Charge and packing between a nanobody and a BON domain-containing protein

The target is a BON domain-containing protein from Planctomycetota, and the sequence shown may be a single domain of it. Its site spans a helix bearing acidic and nonpolar side chains, neighbouring strands that carry arginines, and adjoining loops.

Target sequence: MIDMPLDDRVLTALERNPHIARRNLRFETSDGRVTLRGVVNTYYQKQMAQEALRHIDGVDEIANELEVCWG

Starting nanobody: EVQLVESGGGVVQPGGSLRLSCAASGFTSNDDPLYWYRQAAGIERELIAAIRGDGTANYVDSVKGRFTISRDNSENTMYLQMNSLRAEDTGLYYCARRLRDPETGFYEVDLIWGQGTLVTVSS

Every structure and outcome described here is a computed prediction, untested by experiment.

At the start, the binder's Tyr35, Arg52 and Arg98 meet the target helix around Asp7, Asp8 and Leu11. The binder's third hypervariable loop, CDR3, runs along a target strand, where its Tyr107 and Val109 form backbone hydrogen bonds and its Phe106 lies across the side chains. Numbering is sequential along each chain rather than by an antibody scheme. Each round is compared with the working design, the best so far.

The first round, Tyr35Lys in CDR1, gives a predicted loss. The tyrosine hydrogen-bonds to target Asp8 and rests against Leu11. Lysine could in principle pair with the aspartate, but the variant cannot be placed reliably on the target, so its contacts are unknown. Tyrosine stays.

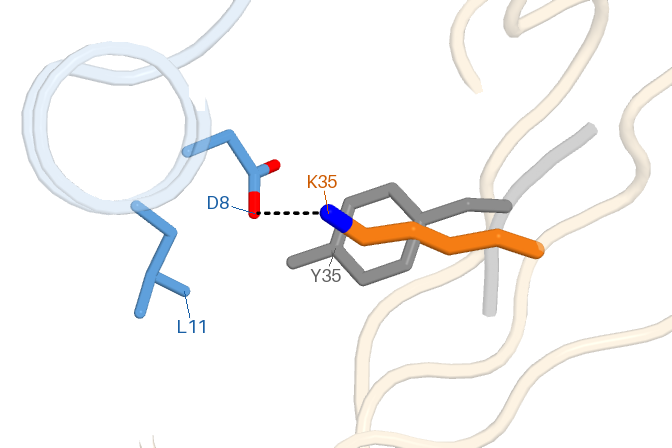
Tyr35Lys beside target Asp8 and Leu11, with the old side chain in gray, the new one in orange and target residues in blue. In every panel, a dashed line is a polar contact in that particular model; a bond that most other predictions lack is treated as absent in the text.

Thr104Asp, in CDR3, brings a large predicted gain. Threonine only grazes target Arg26, whereas aspartate lies against it and forms salt bridges to both Arg26 and Arg37. A carboxylate suits this positive patch, which probably explains the gain, although other contacts shift and binder Arg52 loses its bridge to target Asp7. Asp104 enters the working design.

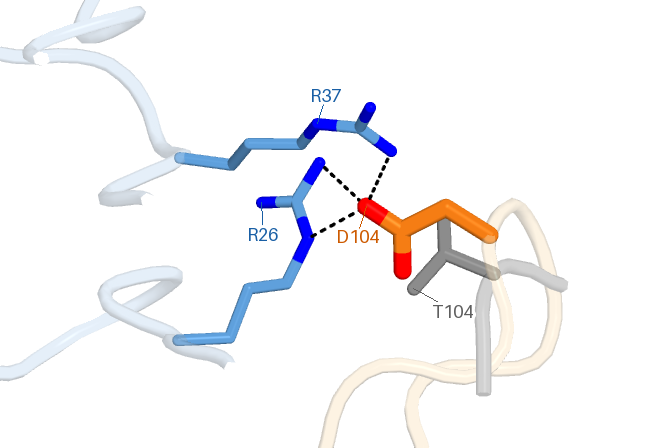
Thr104Asp with target Arg26 and Arg37.

Arg98Phe + Glu108Leu, both in CDR3, comes out behind in the prediction. Phenylalanine keeps the arginine's packing against target Leu11 and Phe27 but cannot keep its salt bridge to Asp7. Leu108 settles against target Arg26, which the glutamate only brushed. Removing two charges near oppositely charged partners may be the cost, though their effects cannot be separated. Neither mutation is kept.

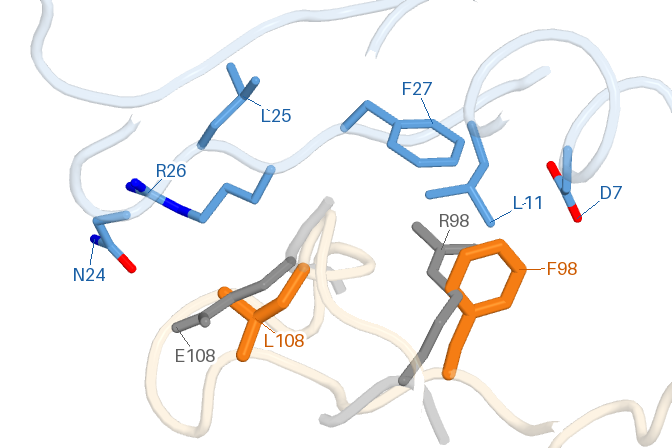
Arg98Phe + Glu108Leu among target Asp7, Leu11, Arg26 and Phe27.

With Glu108Arg + Leu111Tyr, predicted affinity is lower. Binder position 108 remains at the fringe of target Leu11, Leu25 and Arg26, and Tyr111 meets target Leu11 as the leucine did. The contacts offer no clear explanation, and the pair is dropped.

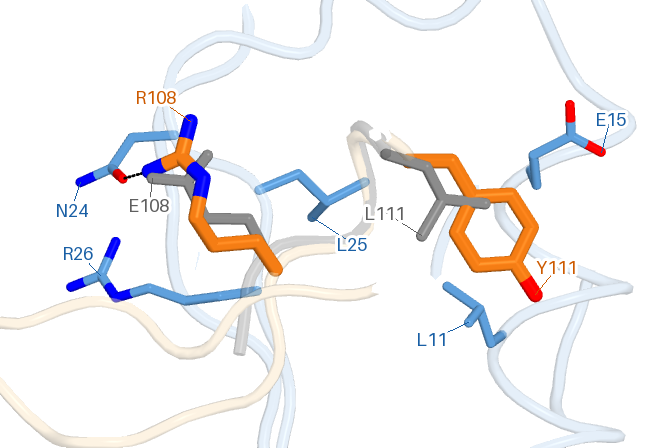
Glu108Arg + Leu111Tyr near target Leu11, Glu15, Leu25 and Arg26.

The next round, Asp104Arg + Phe106Trp, is a predicted loss. Arg104 gives up both salt bridges and only skims target Asn24. Phe106 spans target Arg26, Phe27, Glu28, Thr35 and Arg37, while tryptophan retains just Arg26. Charge repulsion and a poorly fitting ring could each contribute, and the working design stands.

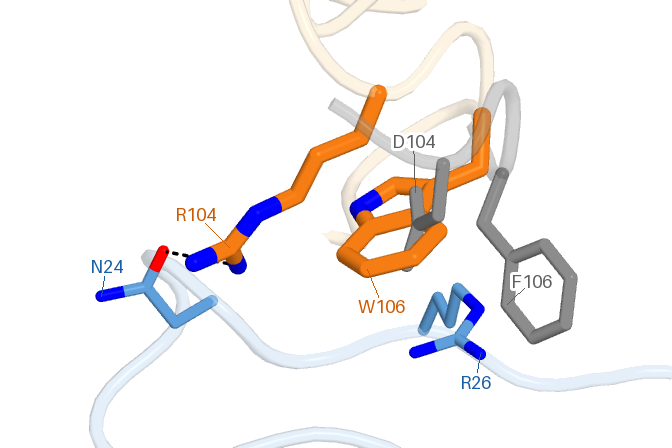
Asp104Arg + Phe106Trp with target Asn24 and Arg26, the old binder superimposed on the new pose.

Asp104Val + Phe106Trp falls far behind in the prediction. Valine has no charge to offer the target arginines, and tryptophan replaces a ring with broad contacts on the strands. No dependable pose emerges to show which matters more, and both are discarded.

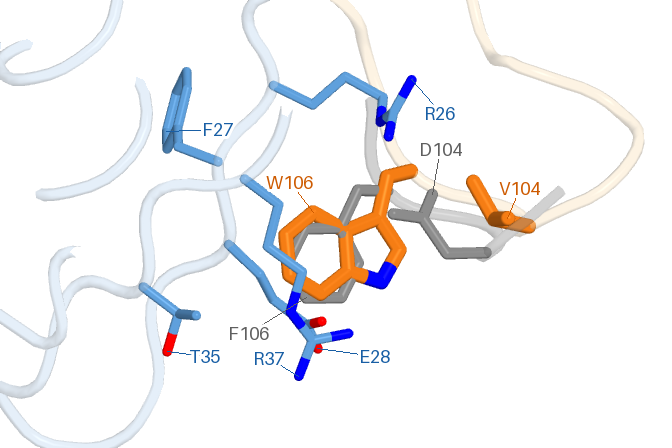
Asp104Val + Phe106Trp with target Arg26, Phe27, Glu28, Thr35 and Arg37.

Ala50Ser + Arg98Tyr leaves predicted affinity about the same. In CDR2, serine adds a hydrogen bond to target Asp8, which alanine scarcely reached. Tyr98 keeps contact with target Leu11 but loses the Asp7 salt bridge and the packing against Phe27. These changes may offset each other, and the working design retains Ala50 and Arg98.

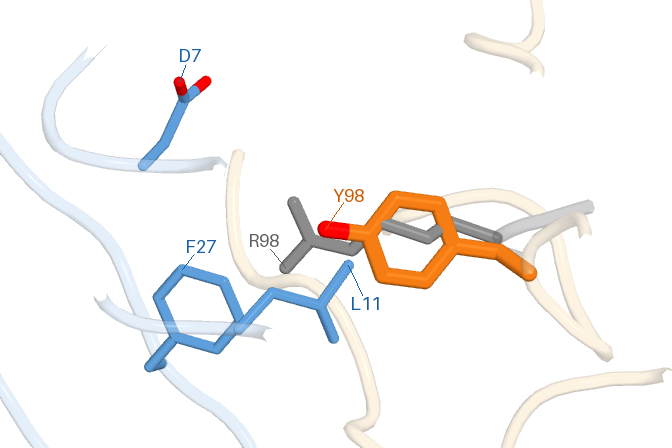
Arg98Tyr with target Asp7, Leu11 and Phe27.

Ala50Ile lowers predicted affinity. Isoleucine presses against target Met4 and Asp8, both hardly touched by alanine, but binder Asn58 loses its contacts with target Met4 and Pro5. The branched side chain may win its packing by displacing a neighbouring part of the interface. Alanine remains.

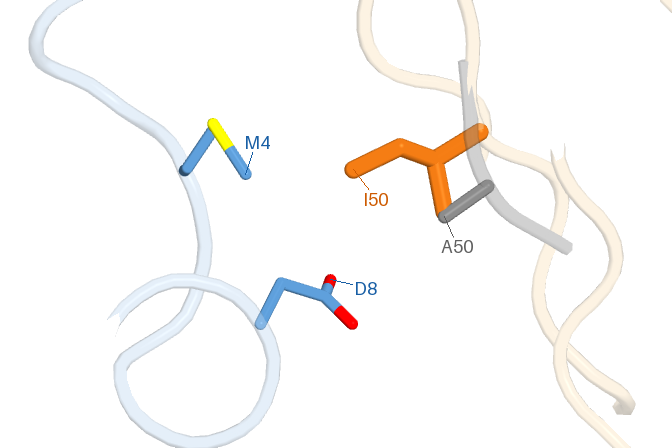
Ala50Ile beside target Met4 and Asp8.

Asp104Lys produces a large predicted loss and is set aside. The variant has no trustworthy pose, but the likely reason is simple: a positive side chain replaces the carboxylate that paired with target Arg26 and Arg37.

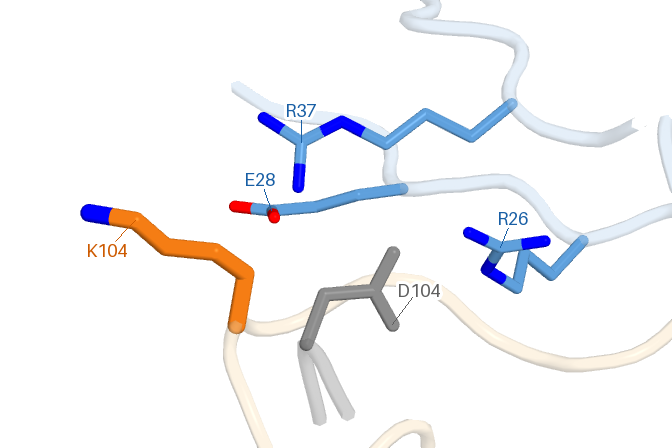
Asp104Lys with target Arg26, Glu28 and Arg37, the variant superimposed on the earlier design's pose.

For Asp104Trp, predicted affinity is much lower, and the binder's placement is again uncertain. Aromatic rings can stack against arginine, but that possibility appears to be no substitute for the aspartate's salt bridges. Asp104 stays.

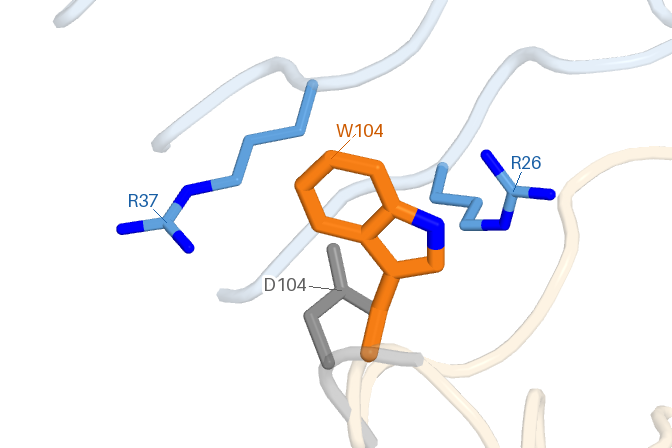
Asp104Trp with target Arg26 and Arg37.

Arg100Tyr + Asp104Thr comes out far behind in the prediction. Neither side chain at binder position 100 makes lasting contact with the target, and the restored threonine makes none either. The missing bridges to target Arg26 and Arg37 are the probable cause, since this undoes the isolated Thr104Asp mutation. The pair is not kept.

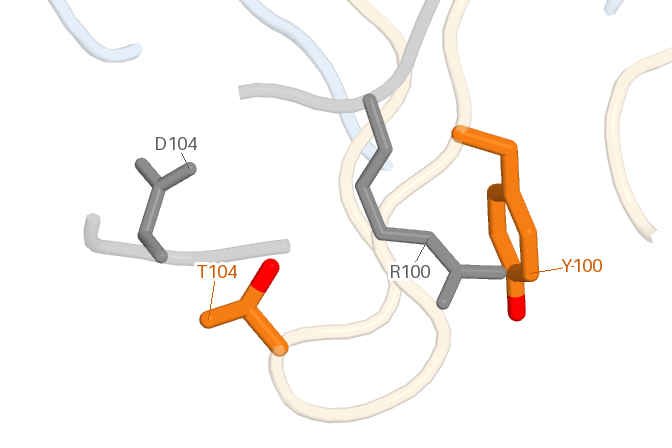
Arg100Tyr + Asp104Thr, the old binder superimposed on the new pose, with no target residue near enough to draw.

Phe106Gln gives a predicted loss. Of the ring's broad footprint on the target strands, glutamine holds only Arg26, and binder Asp104 also loses its bridge to target Arg37. The phenylalanine, which is retained, seems both to cover this surface and to help position the nearby aspartate.

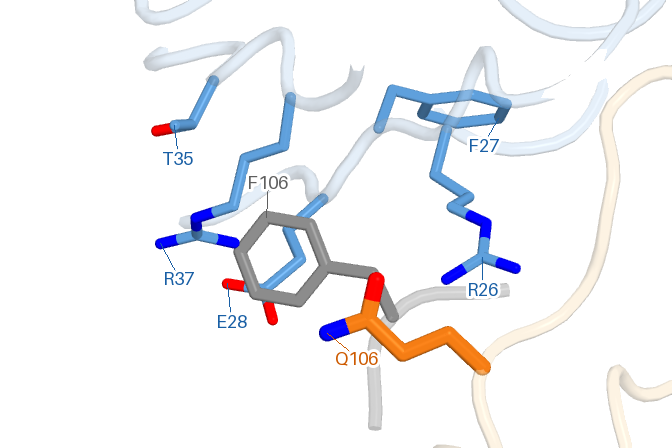
Phe106Gln with target Arg26, Phe27, Glu28, Thr35 and Arg37.

With Asp31Ser + Arg98Met, predicted affinity is much higher. Position 31, in CDR1, has no stable target contact before or after. Methionine gives up the salt bridge to target Asp7 but preserves the packing against Leu11 and Phe27, while binder Arg52 takes over the pairing with Asp7. A flexible, uncharged chain plausibly suits this nonpolar patch, although no variant separates its effect from that of Ser31. Both mutations join the working design.

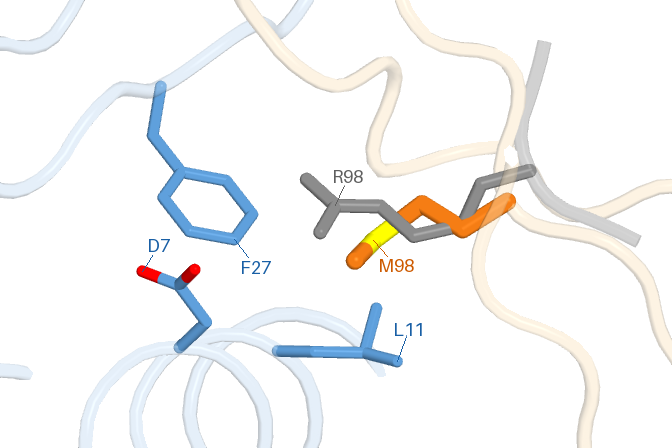
Arg98Met with target Asp7, Leu11 and Phe27.

Tyr35Asn + Asp104Glu is roughly level in the prediction. Asparagine loses the tyrosine's hydrogen bond and most of its contact with target Asp8 and Leu11. Glutamate bridges to target Arg26 and Arg37, whereas the aspartate in the current working design reaches only Arg26. Either both mutations are tolerated or one compensates for the other, and neither is adopted.

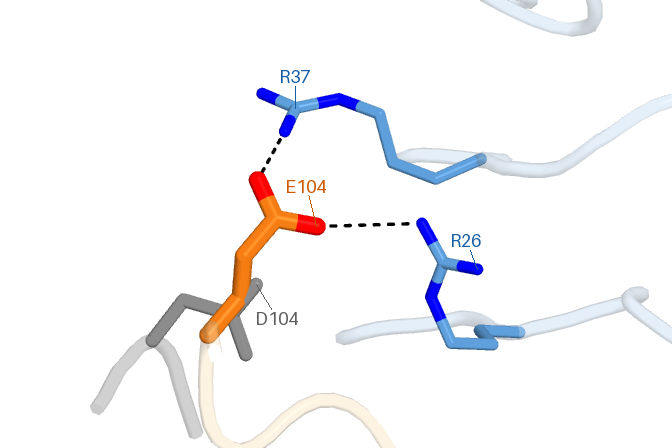
Asp104Glu with target Arg26 and Arg37.

Tyr35Lys + Phe106Asn results in a predicted loss. Lysine trades the tyrosine's hydrogen bond for a salt bridge to target Asp8 and still touches Leu11. Asn106 stays against target Arg26, Phe27 and Glu28 and hydrogen-bonds to Arg37, but loses Thr35. Binder Arg52 meanwhile loses its own bridge to target Asp8. The new polar contacts apparently do not repay the removal of two aromatic rings, so both rings stay.

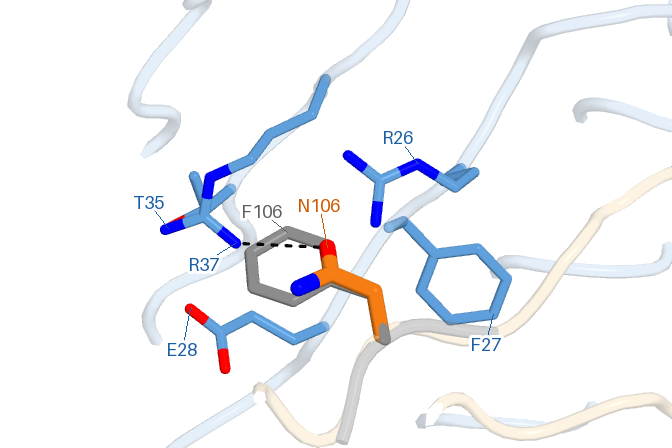
Phe106Asn with target Arg26, Phe27, Glu28, Thr35 and Arg37.

Asp104Ser + Tyr107His leads to a large predicted loss. Histidine reproduces the tyrosine's hydrogen bonds and packing with target Asp7 and Phe27, while serine loses the Arg26 bridge and finds no steady partner. This points to the missing carboxylate, though a cost from histidine cannot be excluded. Neither is carried forward.

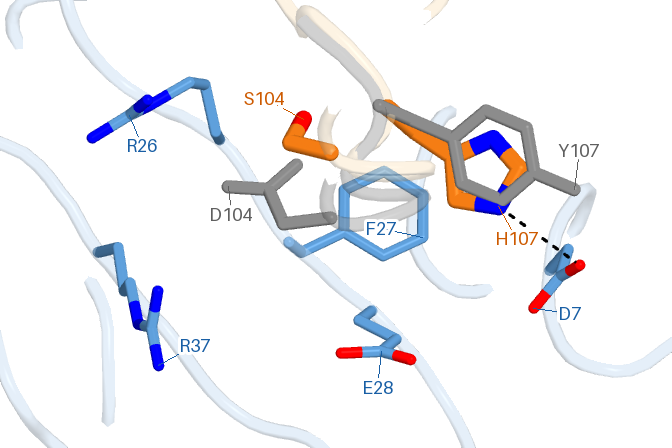
Asp104Ser + Tyr107His with target Asp7, Arg26, Phe27 and Arg37.

The best design overall is Asp31Ser + Arg98Met + Thr104Asp, which has a confidently modelled interface and a much higher predicted affinity than the starting nanobody.

Final sequence: EVQLVESGGGVVQPGGSLRLSCAASGFTSNSDPLYWYRQAAGIERELIAAIRGDGTANYVDSVKGRFTISRDNSENTMYLQMNSLRAEDTGLYYCARMLRDPEDGFYEVDLIWGQGTLVTVSS

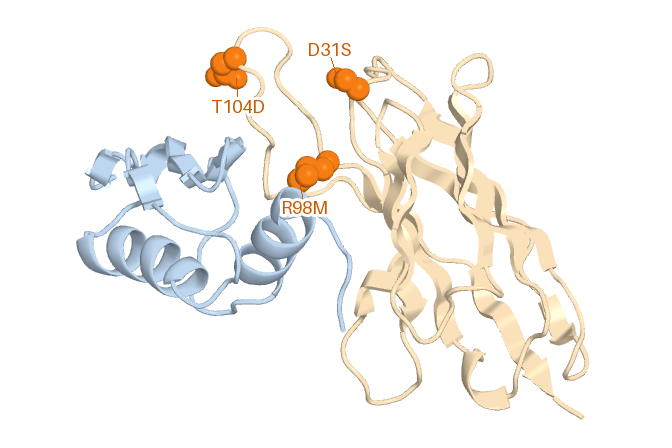
The whole final complex, with the target in pale blue, the binder in pale orange and side chains that differ from the start as orange spheres.

Above all, the predictions favor an acidic side chain at binder position 104, facing target Arg26 and Arg37. Aspartate has the direct support, and glutamate may also serve. They favor phenylalanine at 106 across the target strands, with Tyr107 and Val109 pairing their backbones to target Phe27 and Leu25. On the helix side, the preferred arrangement has binder Met98, tested only together with Ser31, against target Leu11 and Phe27, and binder Arg52 meeting target Asp7 and Asp8. Tyrosine suits binder position 35, although it may not be essential, and position 50 is best kept small. The predictions argue against neutral or positive residues at 104, lysine at 35, isoleucine at 50, and polar or larger replacements for Phe106.